Interviewer: A glutamate on a helix is the lone acidic residue at this site on acylphosphatase from Secundilactobacillus paracollinoides. The binder is a nanobody, numbered sequentially rather than by an antibody scheme.

The target is: MASQLISVVGRVQGVGFRWSTKRMADELNVTGWVKNERDGTVSVLAQADSETLATFVAGLKRSPSPYAVVDAVHVKPITAPVWHEFNITN

The starting nanobody is: QVQLVESGGGLVQAGGSLKVSCAASGRTSSKFDMAWFRQAPGKEREFVSGIRFFGKTYYADSVKGRFTISRDNTKNTVSLQMDSLKPEDTAVYYCAAATGFVPDLSPLSSYAYWGQGTQVTVSS

Predicted starting complex, target first:
């Protein structure tokens, strides 16, 4: 069980990115949240085992939405409270 | 653009096995959710099996336990191993690819790219 804070840079807001990210997370059994940031990036808290997190990050890099353009994905290990589902938040 | 080419169809007796394959050109198949559909004469095209870009597999209830979908990233192919074939499995089998994550693998509308189909005929 690990927690990662992920920052996604690109054309990632207003393009279905958060919804698609939630669907991918639910199917992978990743918990946490996804939100739009004021600077135009998308932030993700992701919790799962390390192998699952690597798969989830690979999905973000390939873009979970056909309308998004992902320029960069930055990952930071963190300590966070345990989440039991994956939520879209603001 | 992606081109999908199916192969491996043919005639087989009931109880037999057959493997159909789908080769992708252009982008690698590892970037797509991929699926097999089939269409029997007089029926609508129906979902058979799918594989997520991350490897998770899904099957229609009618084929579960008999069919196995797999991906070979080195050959850029997706295959469907069909065992214990029945006459009702007779259909044209189509390979399909989605460019991004789709919430449900079963609808035809989830897929942007389609192959030409390969005929599978199961004699009784």
């Amino acid at each position: 069980m690990a927690s990662q804070l992920i920052s996604v840079v690109g054309r990632v807001q207003g393009v279905g990115f958060r919804w698609s990210t939630k669907r991918m997370a639910d199917e992978l059994n990743v918990t946490g949240w996804v939100k739009n940031e004021r600077d135009g990036t998308v932030s993700v808290l992701a919790q799962a085992d390390s192998e699952t997190l690597a798969t989830f990050v690979a999905g973000l890099k390939r873009s979970p939405s056909p309308y998004a353009v992902v320029d960069a994905v930055h990952v930071k290990p963190i300590t966070a409270p345990v989440w039991h589902e994956f939520n879209i938040t603001n | 653009q992606v081109q999908l080419v199916e192969s491996g169809g043919g005639l087989v007796q009931a109880g037999g096995s057959l493997k159909v394959s789908c080769a992708a050109s252009g982008r690698t198949s590892s970037k797509f959710d991929m699926a097999w559909f089939r269409q029997a004469p007089g029926k609508e095209r129906e979902f058979v099996s799918g594989i997520r870009f991350f490897g998770k597999t899904y099957y229609a209830d009618s084929v579960k336990g008999r069919f196995t979908i797999s991906r070979d990233n080195t050959k850029n192919t997706v295959s469907l191993q069909m065992d214990s074939l029945k006459p009702e499995d007779t259909a044209v089998y189509y390979c399909a690819a989605a460019t991004g994550f789709v919430p449900d693998l079963s609808p035809l509308s989830s897929y942007a790219y389609w192959g030409q189909g390969t005929q599978v005929t199961v004699s009784s």

Designer: However plausible they look, all the structures and outcomes here are computed, not measured.

Interviewer: The nanobody's Ser30 grazes target Arg62, and its Tyr58 packs against and hydrogen-bonds to that glutamate, Glu27. How would Ser30Thr/Tyr58Leu fare?

Designer: Likely on par with the start, which is kept. Neither new residue holds a steady contact, while binder Phe101 gains a backbone hydrogen bond with target Ser63. The tyrosine's bond seems dispensable.

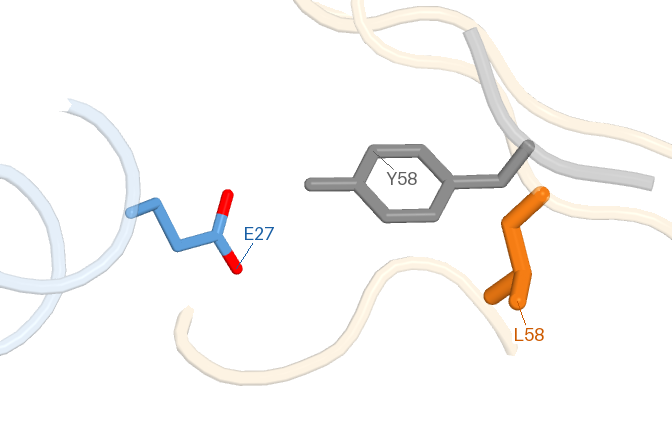
Tyr58Leu beside target Glu27, with the old side chain gray, the new one orange and target residues blue. The close-ups each come from a single predicted structure, whose polar contacts are dashed; some don't hold up in repeat predictions, and the text doesn't count them.

Interviewer: Ser30Ile/Arg52Asn changes that serine and the CDR2 arginine that forms a salt bridge with target Glu27. Is it beneficial?

Designer: No, it is predicted to be highly detrimental. No reliable pose emerges. Losing the charge pair is a plausible cause, though the two mutations cannot be separated.

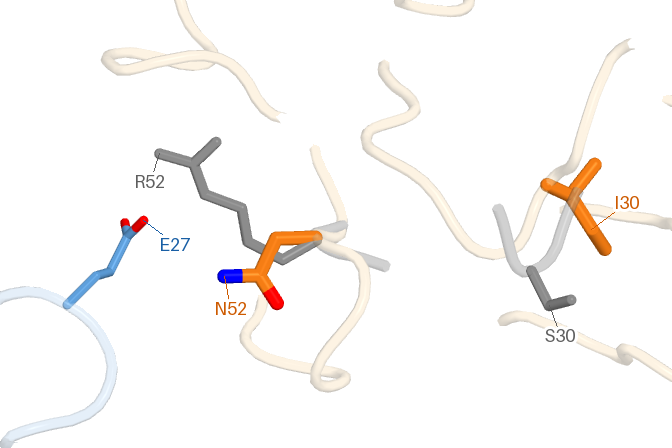
Ser30Ile/Arg52Asn overlaid on the earlier pose, with target Glu27.

Interviewer: Phe101 in CDR3 rests against target Arg23, Met24, Glu27 and Pro64. How does binding compare after Phe101Lys?

Designer: It is predicted to be weaker, and the placement is uncertain. Even with Glu27 nearby, a charged tip probably suits the nonpolar Met24 and Pro64 poorly.

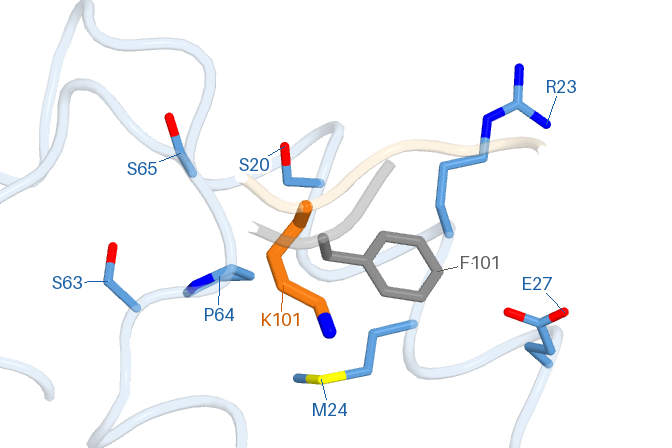
Phe101Lys overlaid on the earlier pose, with target Arg23, Met24, Glu27 and Pro64.

Interviewer: Tyr58Lys/Ser109Gly replaces the tyrosine on target Glu27 and a CDR3 serine with no steady contact. Does it hurt?

Designer: Yes, it lowers predicted binding. Lysine could in principle pair with glutamate, but no dependable pose supports that, and glycine may loosen CDR3.

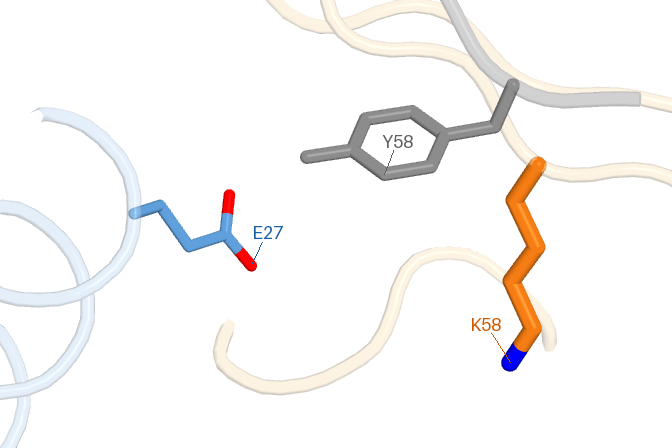
Tyr58Lys with target Glu27.

Interviewer: Phe53 in CDR2 lies against target Met24, Gly59 and Arg62. Gain, loss or no change from Phe53Val/Tyr58Asp?

Designer: A large predicted loss, with the contacts unresolved. Valine may be too short to cover that patch, and aspartate could repel Glu27.

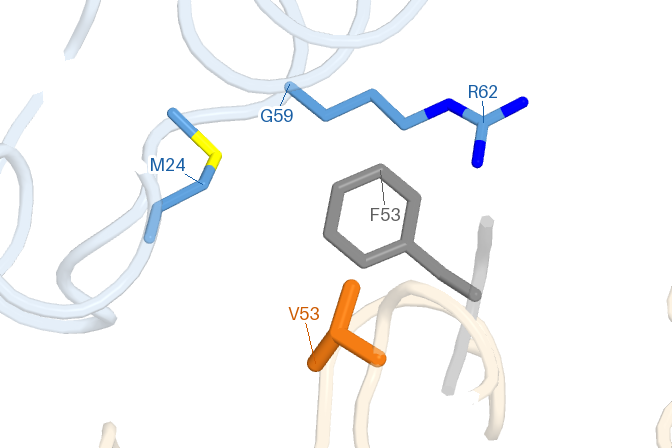
Phe53Val with target Met24, Gly59 and Arg62.

Interviewer: The binder's Phe54 sits on target Glu27, Leu28 and Thr55. How would a mutant carrying Ser30Tyr/Phe54Pro fare?

Designer: Likely far worse than the start. It has no convincing pose, but proline removes the aromatic ring and restricts the backbone, which could distort CDR2.

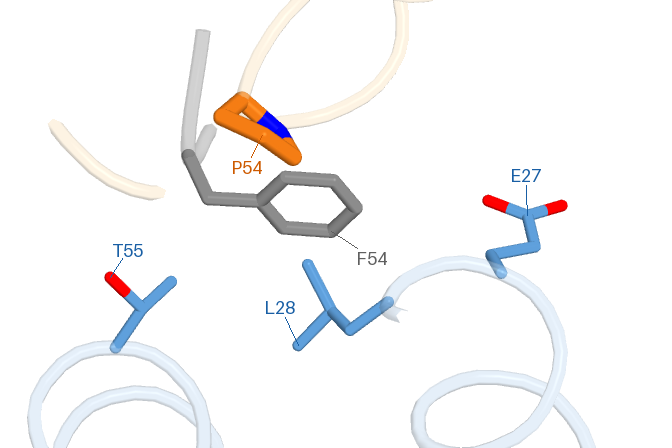
Phe54Pro with target Glu27, Leu28 and Thr55.

Interviewer: Arg52Glu/Phe54Ile changes two residues that touch target Glu27. Can it be considered beneficial?

Designer: No, the prediction is strongly unfavorable, with no settled placement. An acid replacing the arginine would presumably repel Glu27, and isoleucine lacks phenylalanine's flat face.

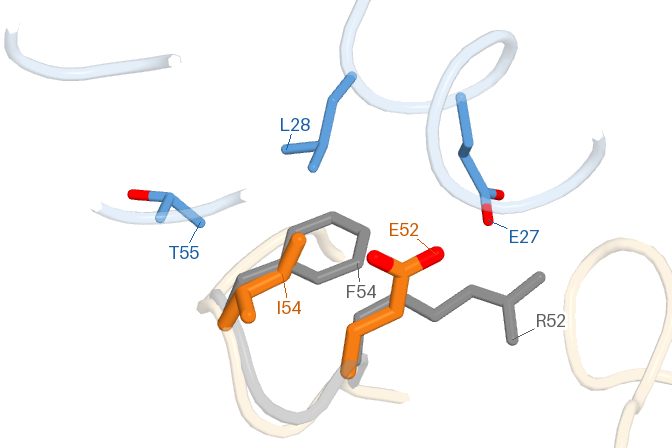
Arg52Glu/Phe54Ile overlaid on the earlier pose, with target Glu27, Leu28 and Thr55.

Interviewer: Phe54Met/Tyr58Arg removes both CDR2 rings that lean on target Glu27. How does it compare with the start?

Designer: It is expected to bind worse, and its contacts are uncertain. Flexible methionine may replace the ring imperfectly. Both mutants with a positive charge at 58 also lose ground, though neither isolates that change.

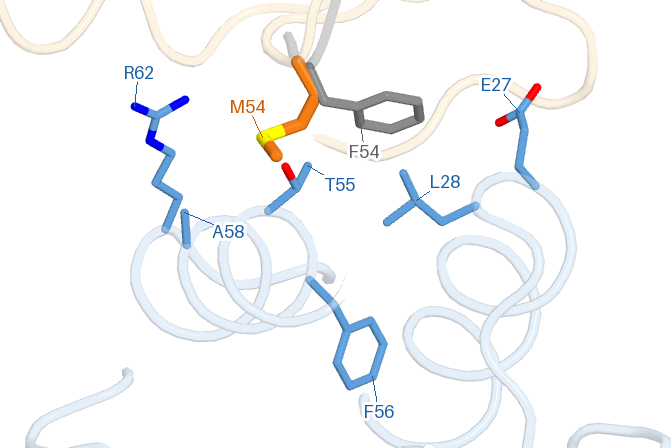
Phe54Met overlaid on the earlier pose, with target Glu27, Leu28 and Thr55.

Interviewer: Ser30Lys/Phe101Ile alters the serine near target Arg62 and the ring on Met24 and Pro64. Does that hurt?

Designer: Yes, predicted binding falls, and no clear pose results. If position 101 is responsible, being hydrophobic is not enough, and isoleucine's branched shape may fit badly.

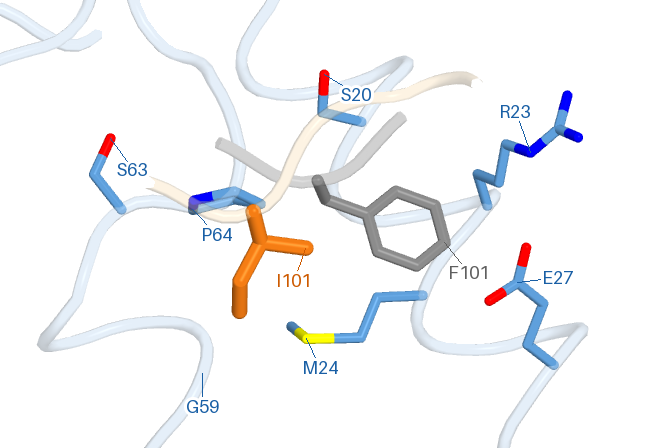
Phe101Ile with target Arg23, Met24, Glu27 and Pro64.

Interviewer: Phe54Arg alone replaces the ring on target Glu27, Leu28 and Thr55. Gain, loss or no change?

Designer: A large computed loss, without a trustworthy pose. This single mutation suggests that nonpolar packing around Leu28 matters more here than offering Glu27 another positive charge.

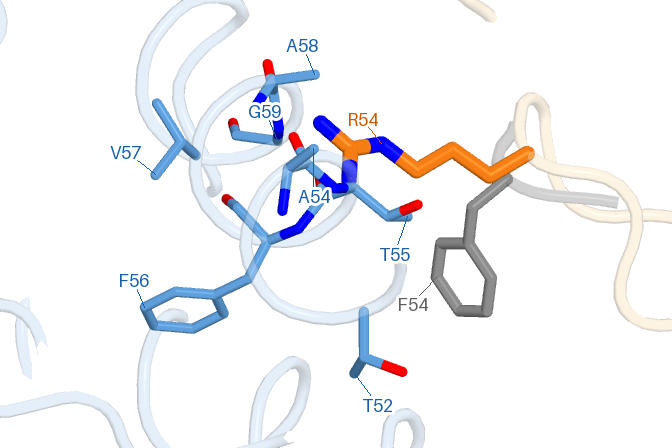
Phe54Arg overlaid on the earlier pose, with target Thr55, Ala58 and Gly59.

Interviewer: Arg52Ser/Phe101Tyr changes the arginine paired with target Glu27 and adds a hydroxyl to the ring on Met24 and Pro64. How would it fare?

Designer: Likely far worse, and it cannot be placed reliably. Every mutant so far without Arg52 drops sharply, which points to the salt bridge and leaves tyrosine's own effect unknown.

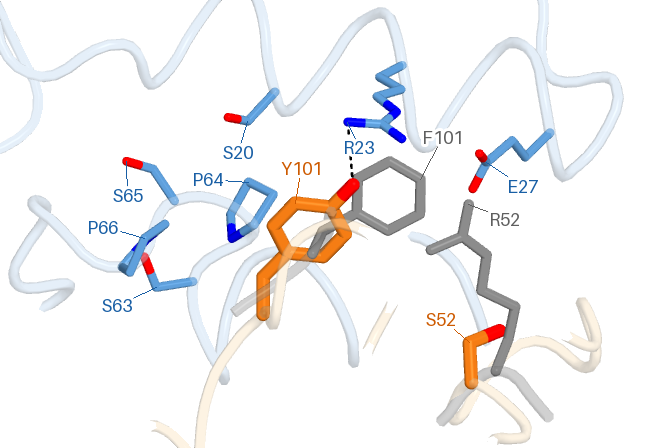
Arg52Ser/Phe101Tyr with target Arg23, Glu27 and Pro64.

Interviewer: Lys31 in CDR1 has no steady contact, while Phe101 meets target Arg23, Met24, Glu27 and Pro64. Is Lys31Leu/Phe101Met beneficial?

Designer: Yes, the predicted benefit is large, and this becomes the best design so far. Met101 keeps those partners and adds a backbone-to-backbone hydrogen bond with Pro64. The backbones of binder Leu31 and Ser29 bond to target Arg62, and binder Phe32 settles on Met24 and Ser63, although Phe54 slips off Glu27. Unbranched methionine may let the loops seat more closely, but either mutation could be responsible.

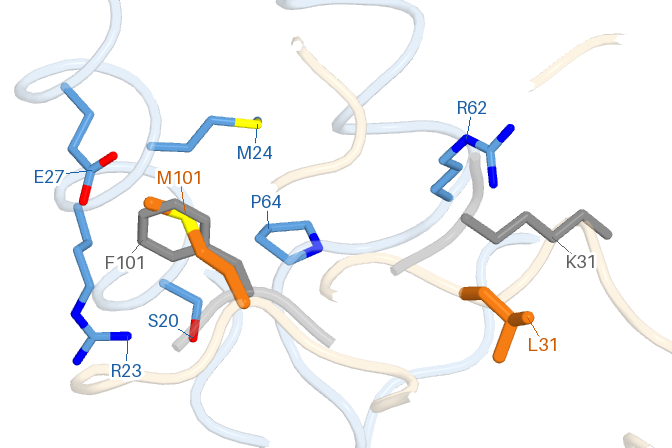
Lys31Leu/Phe101Met with target Arg23, Met24, Glu27, Arg62 and Pro64.

Interviewer: In that design, Tyr58 only brushes target Glu27, and Pro103 in CDR3 grazes Arg23. How does binding compare after Tyr58Asn/Pro103Val?

Designer: It is predicted to be better, and both mutations carry forward. Asn58 makes no steady contact, Val103 still grazes Arg23, and binder Lys56 now leans on Glu27. These contacts do not clearly explain the gain.

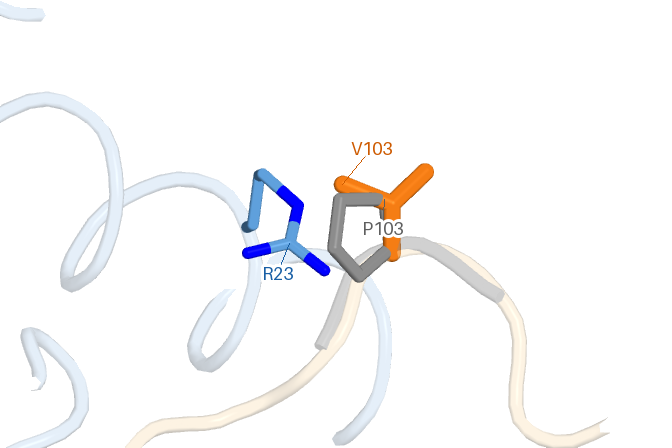
Pro103Val with target Arg23.

Interviewer: The binder's Ser30 still only skims target Arg62. Does Ser30Arg hurt?

Designer: No, it helps predicted binding and joins the best design so far. Arg30 hydrogen-bonds to the backbone of target Pro66 and Ala68. Its length and branched set of donors probably let it bridge loop carbonyls beyond serine's reach. Earlier substitutions here, including lysine, come paired with other mutations, so they make poor comparisons.

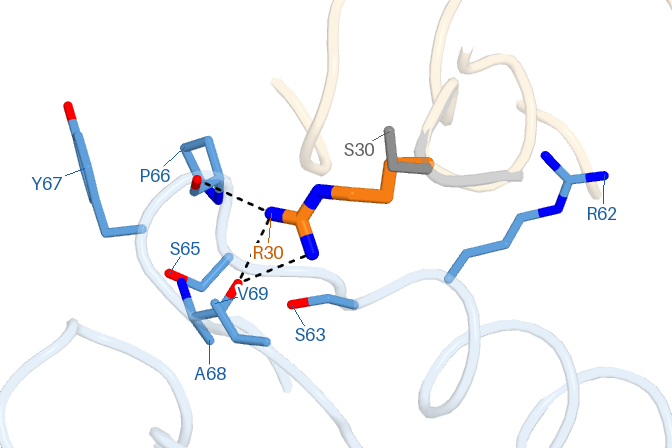
Ser30Arg with target Arg62, Pro66, Tyr67 and Ala68.

Interviewer: Leu31 bonds through its backbone to target Arg62, and Phe32 covers target Met24, Gly59, Ser63 and Pro64. Gain, loss or no change from Leu31Arg/Phe32Ser?

Designer: A large predicted loss. Arg31 lies against Arg62, Ser32 holds no contact, and the nanobody shifts. Arg30 loses its loop bonds and Arg52 its packing on Glu27, and new contacts from binder Phe53, Phe54 and Lys56 do not compensate. Phe32 may anchor CDR1, though repulsion between Arg31 and Arg62 could also contribute.

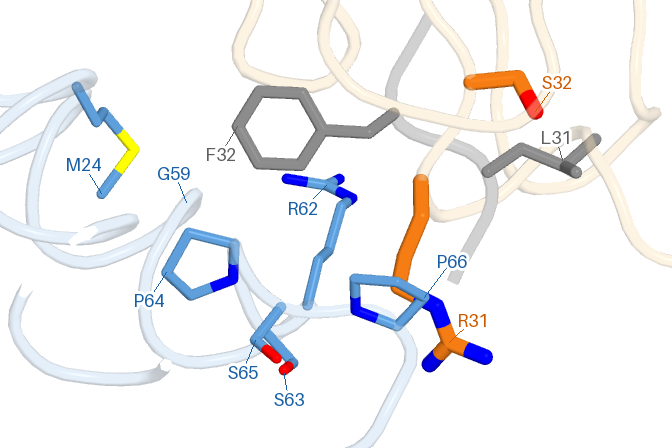
Leu31Arg/Phe32Ser with target Met24, Gly59, Arg62, Ser63 and Pro64.

Interviewer: In the best design so far, Phe53 rests on target Ala58, Gly59 and Arg62, and Val102's backbone bonds to target Arg23. How would Phe53Asp/Val102Ala fare?

Designer: Likely far worse. Asp53 forms a salt bridge with Arg62, Ala102 keeps the backbone bond, and other contacts appear, but the packing on Ala58 and Gly59 is gone. A charge pair apparently cannot replace a ring lying over those small helix residues, though the smaller side chain at 102 may also cost something.

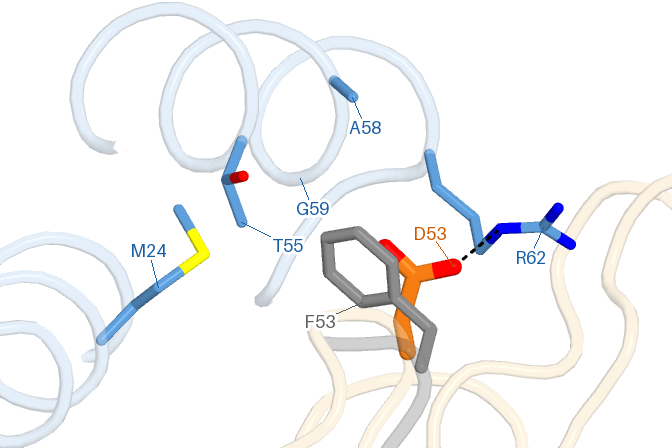
Phe53Asp with target Ala58, Gly59 and Arg62.

Interviewer: Arg52 pairs with target Glu27 but also sits near the positive Arg23, and Gly100 in CDR3 skims the target loop from Ser63 to Pro66. Is Arg52Pro/Gly100Tyr beneficial?

Designer: No, it is predicted to be very damaging, with no credible pose. Losing the salt bridge probably outweighs any relief from repulsion, and tyrosine may crowd the loop.

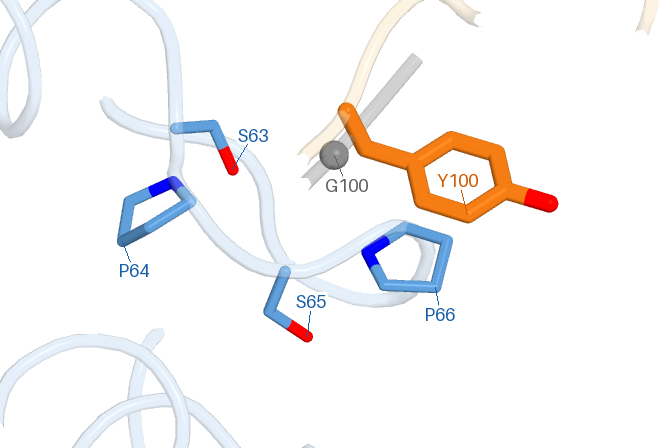
Gly100Tyr with target Ser63, Pro64, Ser65 and Pro66.

Interviewer: Which design comes out best overall?

Designer: The one carrying Ser30Arg/Lys31Leu/Tyr58Asn/Phe101Met/Pro103Val. It is predicted to bind far better than the start, and its interface is modelled with confidence.

Its sequence is: QVQLVESGGGLVQAGGSLKVSCAASGRTSRLFDMAWFRQAPGKEREFVSGIRFFGKTNYADSVKGRFTISRDNTKNTVSLQMDSLKPEDTAVYYCAAATGMVVDLSPLSSYAYWGQGTQVTVSS

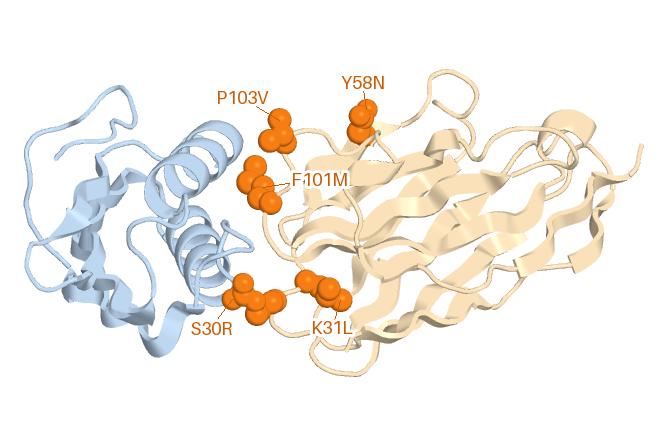
The whole final complex, with the target pale blue, the binder pale orange and side chains that differ from the start as orange spheres.

Interviewer: What does this target want from a binder?

Designer: The predictions favor a nonpolar core with well-placed polar contacts around it. On the binder, that means aromatic rings at 32, 53 and 54, covering the target's helices around Met24, Leu28 and Gly59, and a flexible nonpolar residue at 101. Methionine serves there, although its gain is shared with Leu31.

They also favor Arg52 pairing with target Glu27, joined by Lys56 in the final model, and Arg30 reaching the backbone of target Pro66 and Ala68. The binder's own backbone engages the target's arginines, with position 31 bonding to Arg62, and 101 and 102 to Arg23. Position 58 needs no direct contact.

The predictions argue against giving up Arg52, shrinking those rings, or putting charge at 53, 54 or 101, even when an opposite charge lies nearby on the target.